Side-chain replacements in a nanobody modelled against a bacterial FCD domain-containing protein

The target, a bacterial FCD domain-containing protein or possibly one domain of it, had the sequence: MVQHSGLTQERWSSFSLLHQILMIGNEMNRAKKLFSPLDKTGLIFCYERVIYLTDLTVKSNPMRGLRKELLRWRDLVAEEYINLMSAEAIMPDINRHLKIFKSLLLLNPESAGQIPYLIKS

The starting binder, a nanobody (VHH) of 119 residues, had the sequence: QVQLVESGGGLVQPGGSLRLSCAASGSISSLFLVGWYRQAPGEQRESVASMLNTGSLYYADSVKGRFTISRDNAKNTVALQMNSLKPEDTAVYYCHAISDRGDDYDQYWGQGTQVTVSS

Predicted complex (target, then binder):
Amino acid sequence: MVQHSGLTQERWSSFSLLHQILMIGNEMNRAKKLFSPLDKTGLIFCYERVIYLTDLTVKSNPMRGLRKELLRWRDLVAEEYINLMSAEAIMPDINRHLKIFKSLLLLNPESAGQIPYLIKS
Amino acid sequence: QVQLVESGGGLVQPGGSLRLSCAASGSISSLFLVGWYRQAPGEQRESVASMLNTGSLYYADSVKGRFTISRDNAKNTVALQMNSLKPEDTAVYYCHAISDRGDDYDQYWGQGTQVTVSS
């Protein structure tokens, strides 16, 4: 179920690609804070929001190479999300989360400049 | 609700300078992102400069080294210093902001200010 009722495809497409990546990164940064103390429900909601925004970003940016990289990145987040939803879930791993978060920012040279600020809290 | 009002546009010769200012009705320090877009006739609106809540600055390649975004917390304004202006910089410049409401993002635009670079 989509949690961003006000964030339509039209509204999201009005943001630049750089801003879209930075806003998804903001959600990954929010999720980072939910690892200690662990808020599993909050993490699930954050990953659902991230996946939703990533899907909007894929549709906003039809460039074949970027689309392929975004879909691959989406798969990394989906794996973490599926683990959280599993009855036999292993403990969420902040180091894996941060690796995934960093790889988002590396998709664009300008967003990579946020890595020292967002990942080295 | 955040209202944004630009000022400082005008006519200038190539090589000249202008300083745009954007006054905000709400605290700019609480916004996720503030910045400037521009739009030339017949073209899409493009991001020119952005300042994130982390303090990081971003510039379009076409303006790097010539334009500087800054903030004045006492006046609650964002400024764009534009040096070494070129005819290609001719556009309407819009103040822009993004707020993070936790469960959604809001986007705000000013009315725009015309910058014309012409000999």
């Amino acid at each position: 179920m989509v949690q961003h009722s006000g964030l339509t495809q039209e509204r999201w497409s009005s943001f630049s690609l750089l801003h879209q990546i930075l806003m998804i990164g903001n959600e990954m940064n929010r999720a980072k804070k939910l690892f200690s103390p662990l808020d599993k429900t909050g993490l699930i909601f954050c990953y659902e929001r991230v996946i939703y925004l990533t899907d909007l970003t894929v549709k906003s940016n039809p460039m074949r190479g970027l689309r392929k990289e975004l879909l691959r990145w989406r798969d990394l987040v989906a794996e973490e999300y599926i683990n959280l939803m599993s009855a036999e879930a292993i403990m969420p791993d902040i180091n894996r989360h941060l690796k995934i978060f960093k790889s988002l920012l590396l998709l664009n040279p300008e967003s990579a400049g946020q890595i020292p600020y967002l990942i080295k809290s | 609700q955040v209202q944004l009002v630009e000022s400082g546009g005008g006519l200038v010769q190539p090589g000249g300078s202008l300083r745009l200012s954007c006054a905000a009705s709400g605290s700019i320090s609480s916004l996720f992102l503030v910045g400037w877009y521009r739009q030339a006739p017949g073209e899409q609106r493009e991001s020119v400069a952005s300042m994130l809540n982390t303090g990081s600055l971003y510039y379009a390649d076409s303006v790097k080294g010539r334009f500087t975004i800054s903030r004045d917390n006492a006046k609650n304004t964002v400024a764009l210093q534009m040096n070494s202006l070129k005819p290609e910089d001719t556009a309407v410049y819009y103040c822009h902001a993004i707020s993070d409401r936790g469960d959604d993002y809001d986007q705000y635009w000013g009315q725009g200010t015309q910058v014309t670079v012409s000999s």

Residues are numbered sequentially along each chain, not by an antibody scheme. All structures and binding effects described here were computed, and none was measured.

The site on the target was mostly helical. Leu18, His19, Leu22 and Met23, with the loop residue Phe15, offered surfaces for packing. Polar and charged groups came from Arg11, Ser14, Asn26, Glu27 and Arg30, and from Glu110 and Gln114 later in the chain. In the starting model, the nanobody's CDR1 lay against target residues 19 to 26, CDR2 reached Leu22, Glu110 and Gln114, and CDR3 touched residues from His4 to Arg30. Each mutant was made from, and compared with, the best design so far, called the template.

Mutant 1. The replacement D104Y, in CDR3, was predicted to be deleterious. The binder's Asp104 had packed against target Gly6 and formed a salt bridge with target Arg11. Tyrosine kept the packing but had no negative charge to pair with the arginine, and the neighbouring binder residue Tyr105 also lost its backbone hydrogen bond to Arg11. The two losses together suggested that this stretch of the loop was less well anchored. The starting design remained the template.

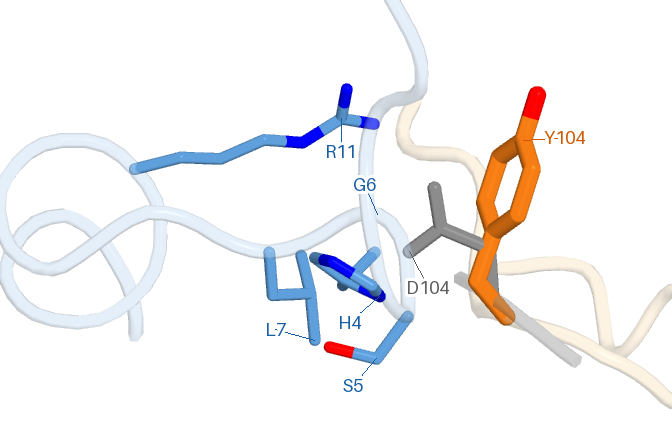
D104Y is shown near target Gly6 and Arg11, with the old side chain in gray, the new one in orange and target residues in blue. Each close-up shows one of several predicted models, with close polar atoms joined by dashes; the discussion ignores those that don't recur across predictions.

Mutant 2. For F32G, in CDR1, the prediction was strongly deleterious. The ring of the binder's Phe32 had rested on target Leu22, Met23 and Asn26, spanning about a turn of helix. With glycine, which has no side chain, the complex could not be modelled with confidence. The likely cause was the loss of a broad nonpolar surface over the leucine and methionine.

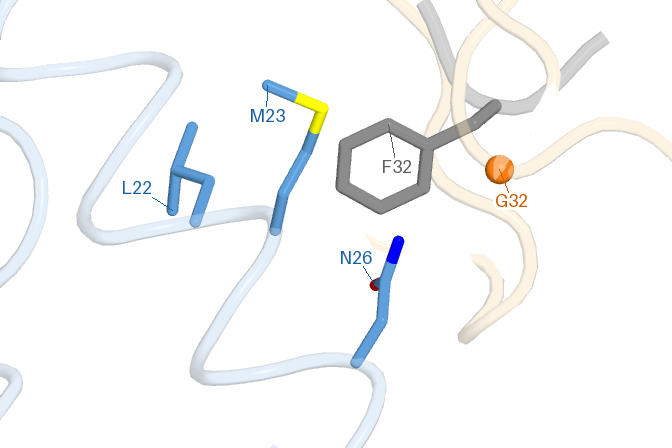
F32G is shown with target Leu22, Met23 and Asn26.

Mutant 3. G102R, in CDR3, was predicted to be neutral. The binder's Gly102 had only grazed target Arg30 and Arg49, and arginine did little more, adding a faint contact with target Phe45. Elsewhere, binder Thr54 gained packing on target Leu118, while binder Tyr37 and Ser50 lost hydrogen bonds to target His19 and binder Tyr58 lost contact with target Leu18. The long, flexible side chain seemed to be tolerated at the edge of the site, even near like charges. The template was unchanged.

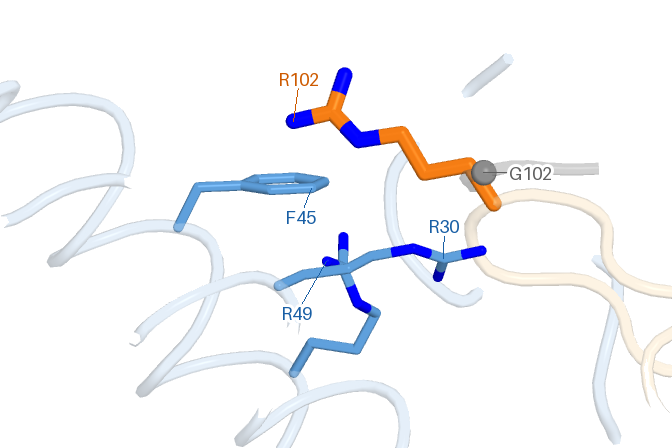
G102R is shown with target Arg30, Phe45 and Arg49.

Mutant 4. A neutral effect was also predicted for H96F, in CDR3. The binder's His96 had made only marginal contact with target His19, whereas phenylalanine packed against it. Binder Tyr37 gained a hydrogen bond to the backbone of target Ser16, binder Gln107 packed on target Arg11, and an unfavourable approach of binder Asp61 to target Glu110 disappeared. However, binder Ile98 lost its packing on His19 and binder Asp104 lost its salt bridge with Arg11. Gains and losses apparently cancelled, and the replacement was not kept.

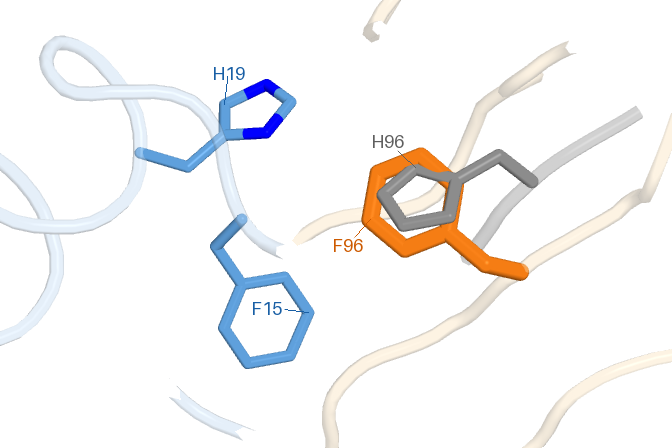
H96F is shown with target Phe15 and His19.

Mutant 5. Y58F, in CDR2, left predicted binding essentially unchanged. The binder's Tyr58 had packed on target Leu18, Leu22, Glu110 and Gln114 and had hydrogen-bonded to Gln114. Phenylalanine, which lacks the hydroxyl group, preserved the packing but not the bond, and binder Thr54 lost its own hydrogen bond to Gln114. These bonds therefore appeared to contribute little, as is common where water can substitute for a polar partner. The template retained its tyrosine.

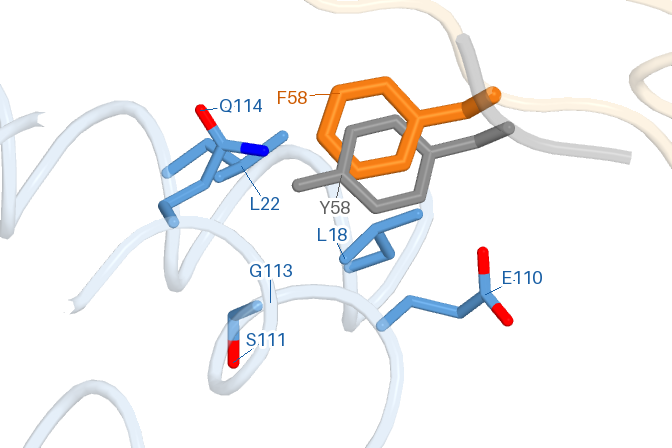
Y58F is shown with target Leu18, Leu22, Glu110 and Gln114.

Mutant 6. The CDR1 replacement F32Q was predicted to be strongly deleterious. No reliable arrangement of the two proteins emerged once the binder's Phe32 no longer covered target Leu22, Met23 and Asn26. Glutamine has a fairly long side chain, but it is flexible and ends in a polar amide. Taken with the glycine mutant, this implied that the position needed a large hydrophobic group, and that merely occupying the space was not enough.

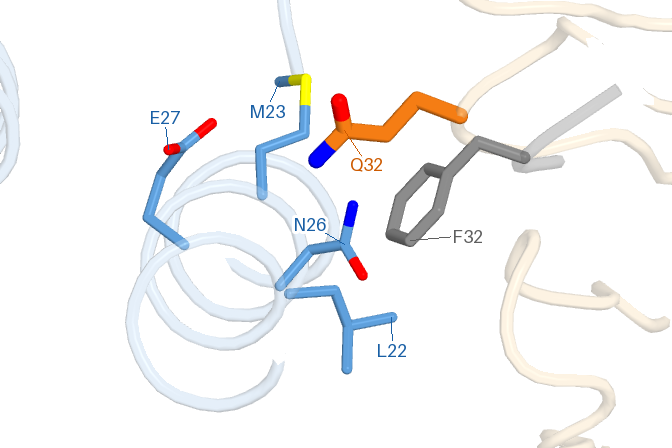
F32Q is shown with target Leu22, Met23, Asn26 and Glu27.

Mutant 7. Y105F, in CDR3, had a strongly deleterious predicted effect. The binder's Tyr105 had packed on target Met23 and hydrogen-bonded to target Asn26, Glu27 and the backbone of Met23, while its own backbone bonded to target Arg11. Phenylalanine differs by a single hydroxyl group, yet the docking of this mutant was uncertain. The hydroxyl probably secured the ring among these polar partners. The same substitution had been harmless at binder position 58, so the value of a hydroxyl evidently depended on its surroundings.

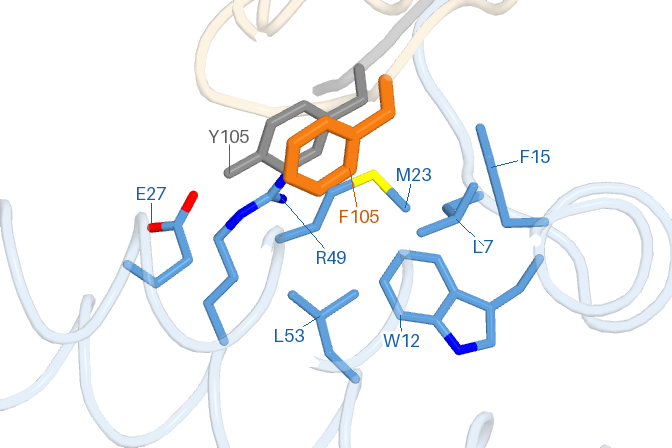
Y105F is shown with target Trp12, Phe15, Met23 and Glu27.

Mutant 8. Placing leucine in CDR3 through G102L was predicted to be deleterious. The binder's Gly102 had only brushed target Arg30 and Arg49, so there was little direct contact to lose, but the mutant gave no dependable model of the complex. The contacts did not explain this. Because arginine had been tolerated, a strict need for glycine was unlikely; a branched, nonpolar side chain may simply have suited this charged edge poorly.

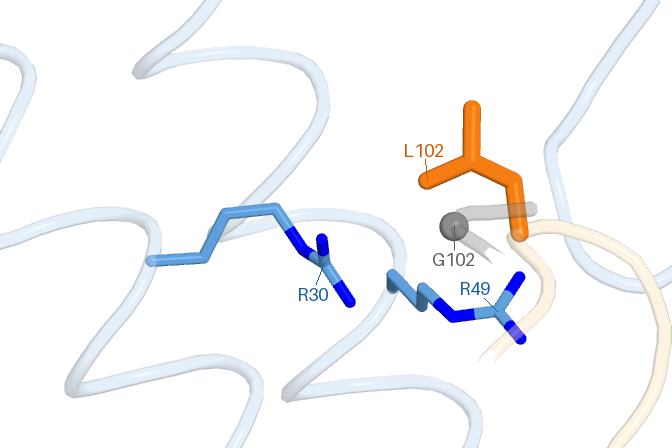
G102L is shown with target Arg30 and Arg49.

Mutant 9. Y105S was predicted to be highly deleterious, and the binder could no longer be placed confidently on the target. Serine retains a hydroxyl but holds it close to the backbone. It presumably could neither reach target Asn26 and Glu27 as the binder's Tyr105 had done nor replace the ring's packing on target Met23.

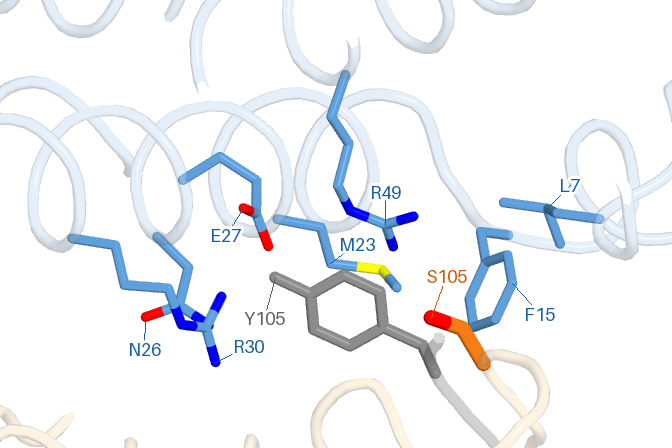
Y105S is shown with target Met23, Asn26, Glu27 and Arg30.

Mutant 10. With Y105N the predicted effect was deleterious, though less severely than with phenylalanine or serine. Asparagine can both donate and accept hydrogen bonds, but it is much shorter than tyrosine and probably could not combine packing on target Met23 with bonding to target Asn26 and Glu27. The modelled binding mode was again uncertain, so the smaller penalty could not be traced to any contact.

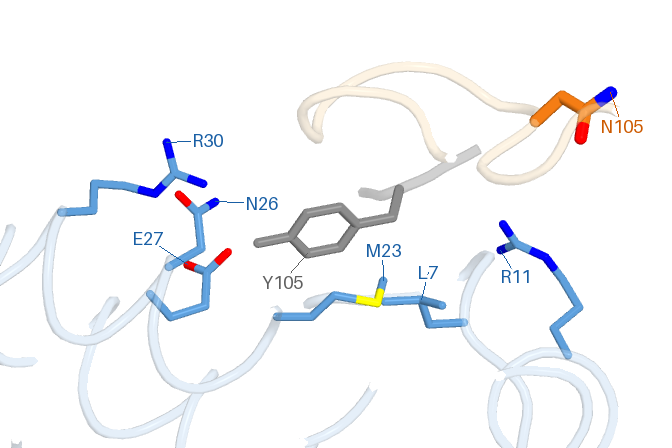
The Y105N mutant is laid onto the template's pose, near target Arg11, Met23, Asn26 and Glu27.

Mutant 11. A strongly deleterious effect was predicted for Y105D, which also yielded no trustworthy complex. Aspartate removed the ring that had lain on target Met23 and introduced a negative charge where the binder's Tyr105 had bonded to the acidic target residue Glu27. Together, the replacements at this position suggested that ring and hydroxyl were both required, the ring supplying packing and carrying the hydroxyl to its partners.

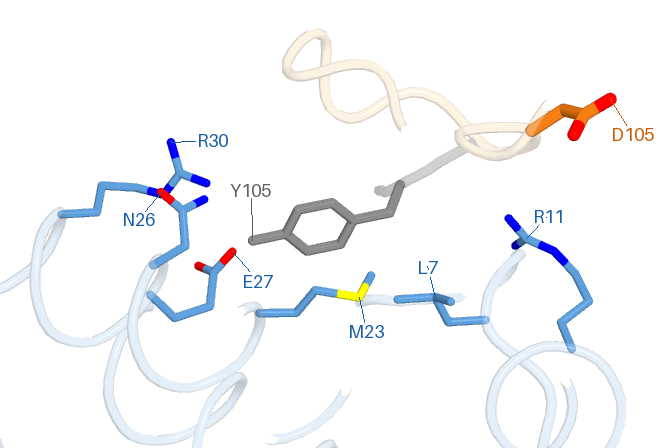
The Y105D mutant is superimposed on the template's pose, near target Met23, Asn26, Glu27 and Arg30.

Mutant 12. D103E, in CDR3, was predicted to be neutral. The binder's Asp103 had formed a backbone hydrogen bond to target His4. Glutamate, with the same charge and one more methylene group, lost that bond and made only glancing contact with target Gln3 and Arg49. The link to the target's N-terminal loop thus seemed dispensable. The starting design was still the template.

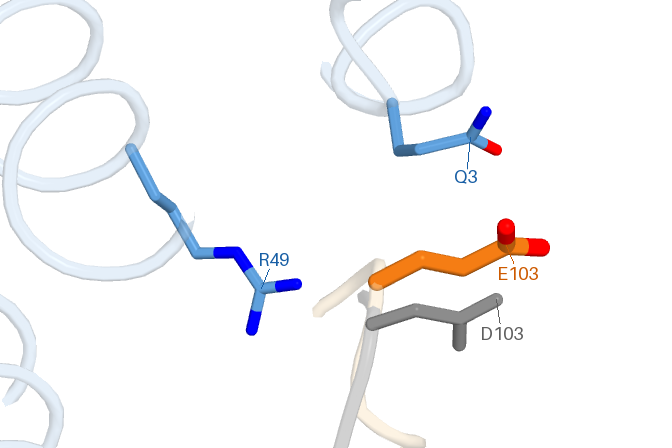
D103E is shown with target Gln3 and Arg49.

Mutant 13. The replacement R101T, in CDR3, was predicted to be beneficial. Neither arginine nor threonine at this binder position made a persistent contact with the target. Elsewhere, binder Ser50 lost its hydrogen bond to target His19 and binder Tyr58 lost its packing on target Leu22, so the contacts did not account for the gain. An indirect effect on loop shape, or the removal of positive charge from a loop facing target arginines, was possible but unproven. This mutant became the template.

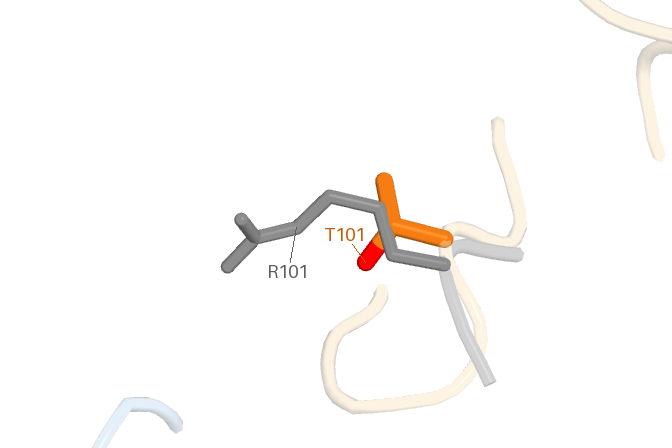
R101T is shown with no target residue close enough to be drawn.

Mutant 14. On the new template, L57T in CDR2 was deleterious according to the prediction. Like the leucine before it, the threonine had no lasting contact with the target, but the adjacent binder residue Ser56 lost its packing on target Tyr117. Leu57 may have helped to hold CDR2 in a shape that the smaller, more polar threonine supported less well. The leucine was retained.

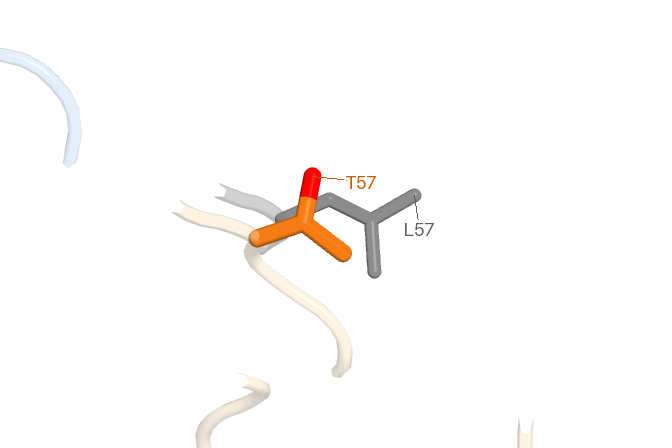
L57T is shown with no target residue near enough to appear.

Mutant 15. Y58I, in CDR2, was predicted to be strongly beneficial. In this template the binder's Tyr58 packed only on target Glu110. Isoleucine kept that contact and also packed on target Leu18, while binder Lys64 regained a salt bridge with Glu110 that had been present in the starting design. Since phenylalanine had been neutral on the earlier template, removal of the hydroxyl was unlikely to be the whole explanation. A compact, branched hydrocarbon probably fitted this surface better than a flat ring. The template became R101T+Y58I.

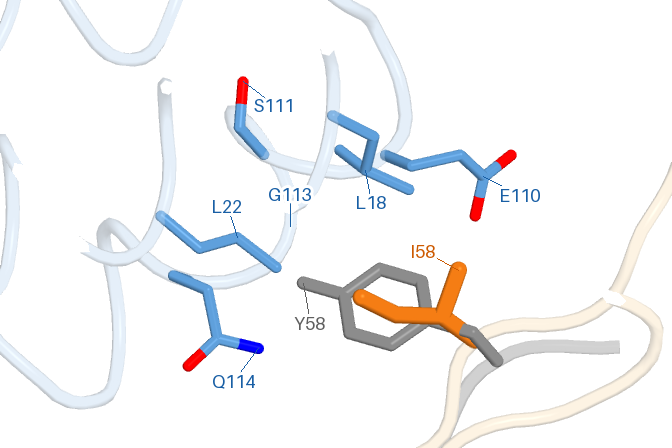
Y58I is shown with target Leu18, Leu22, Glu110 and Gln114.

Mutant 16. For I98S, in CDR3, a strongly deleterious effect was predicted. The binder's Ile98 had packed on target Phe15, His19 and Met23, in the middle of the site. Serine is small and polar, and the mutant had no well-defined position on the target. As with binder Phe32, the likely reason was that a largely nonpolar patch had been left uncovered. The isoleucine stayed in the template.

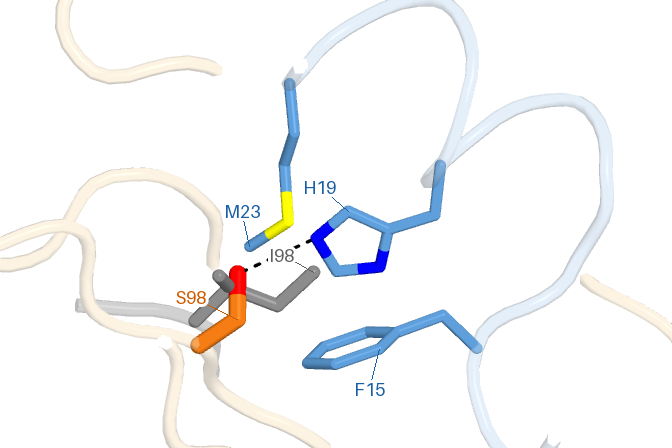
I98S is shown with target Phe15, His19 and Met23.

Mutant 17. D106H, in CDR3, was predicted to be beneficial. The binder's Asp106 had formed a salt bridge with target Arg11, and histidine made a hydrogen bond to the same residue. Binder Asp61 no longer lay close to the like charge of target Glu110, although binder Ile58 lost its packing on target Leu18 and binder Lys64 lost its salt bridge. These mixed changes did not clearly explain the gain. With binder Asp104 still paired to Arg11, a second acidic partner may have been unnecessary. The replacement was kept.

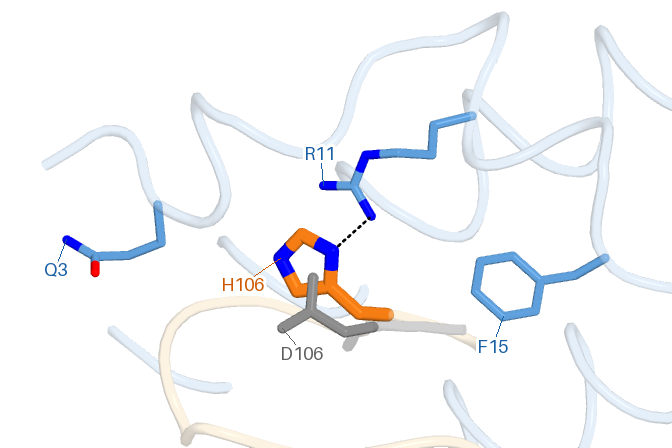
D106H is shown with target Gln3, Arg11 and Phe15.

The best design was R101T+Y58I+D106H. It had a confidently modelled interface and was predicted to bind far better than the starting nanobody.

Its sequence was: QVQLVESGGGLVQPGGSLRLSCAASGSISSLFLVGWYRQAPGEQRESVASMLNTGSLIYADSVKGRFTISRDNAKNTVALQMNSLKPEDTAVYYCHAISDTGDDYHQYWGQGTQVTVSS

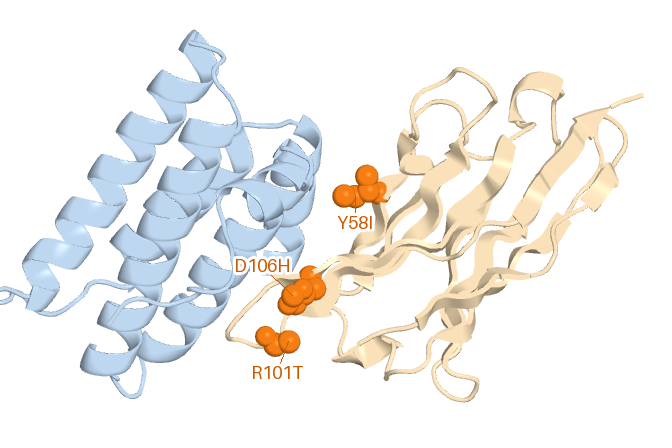
The final complex is shown with the target in pale blue, the binder in pale orange and the side chains that differ from the start as orange spheres.

The predictions favoured a binder that covers the target's central patch with substantial hydrophobic side chains: Phe32 over target Leu22 and Met23, and Ile98 over target Phe15 and His19. They also favoured tyrosine at binder position 105, with its ring on target Met23 and its hydroxyl within reach of Asn26 and Glu27. At target Arg11, the preferred combination was an acidic Asp104 and a hydrogen-bonding His106. Binder Asp100 paired with target Arg30, but its importance was never tested.

Away from the centre, the predictions favoured isoleucine over tyrosine at binder position 58, beside target Glu110, along with leucine at 57 and threonine at 101, although those two did not steadily touch the target. Binder positions 96 and 103 tolerated the replacements tried without benefit. The changes to avoid, by these predictions, were small or polar residues at 32 and 98, loss of either the ring or the hydroxyl at 105, tyrosine at 104, leucine at 102 and threonine at 57.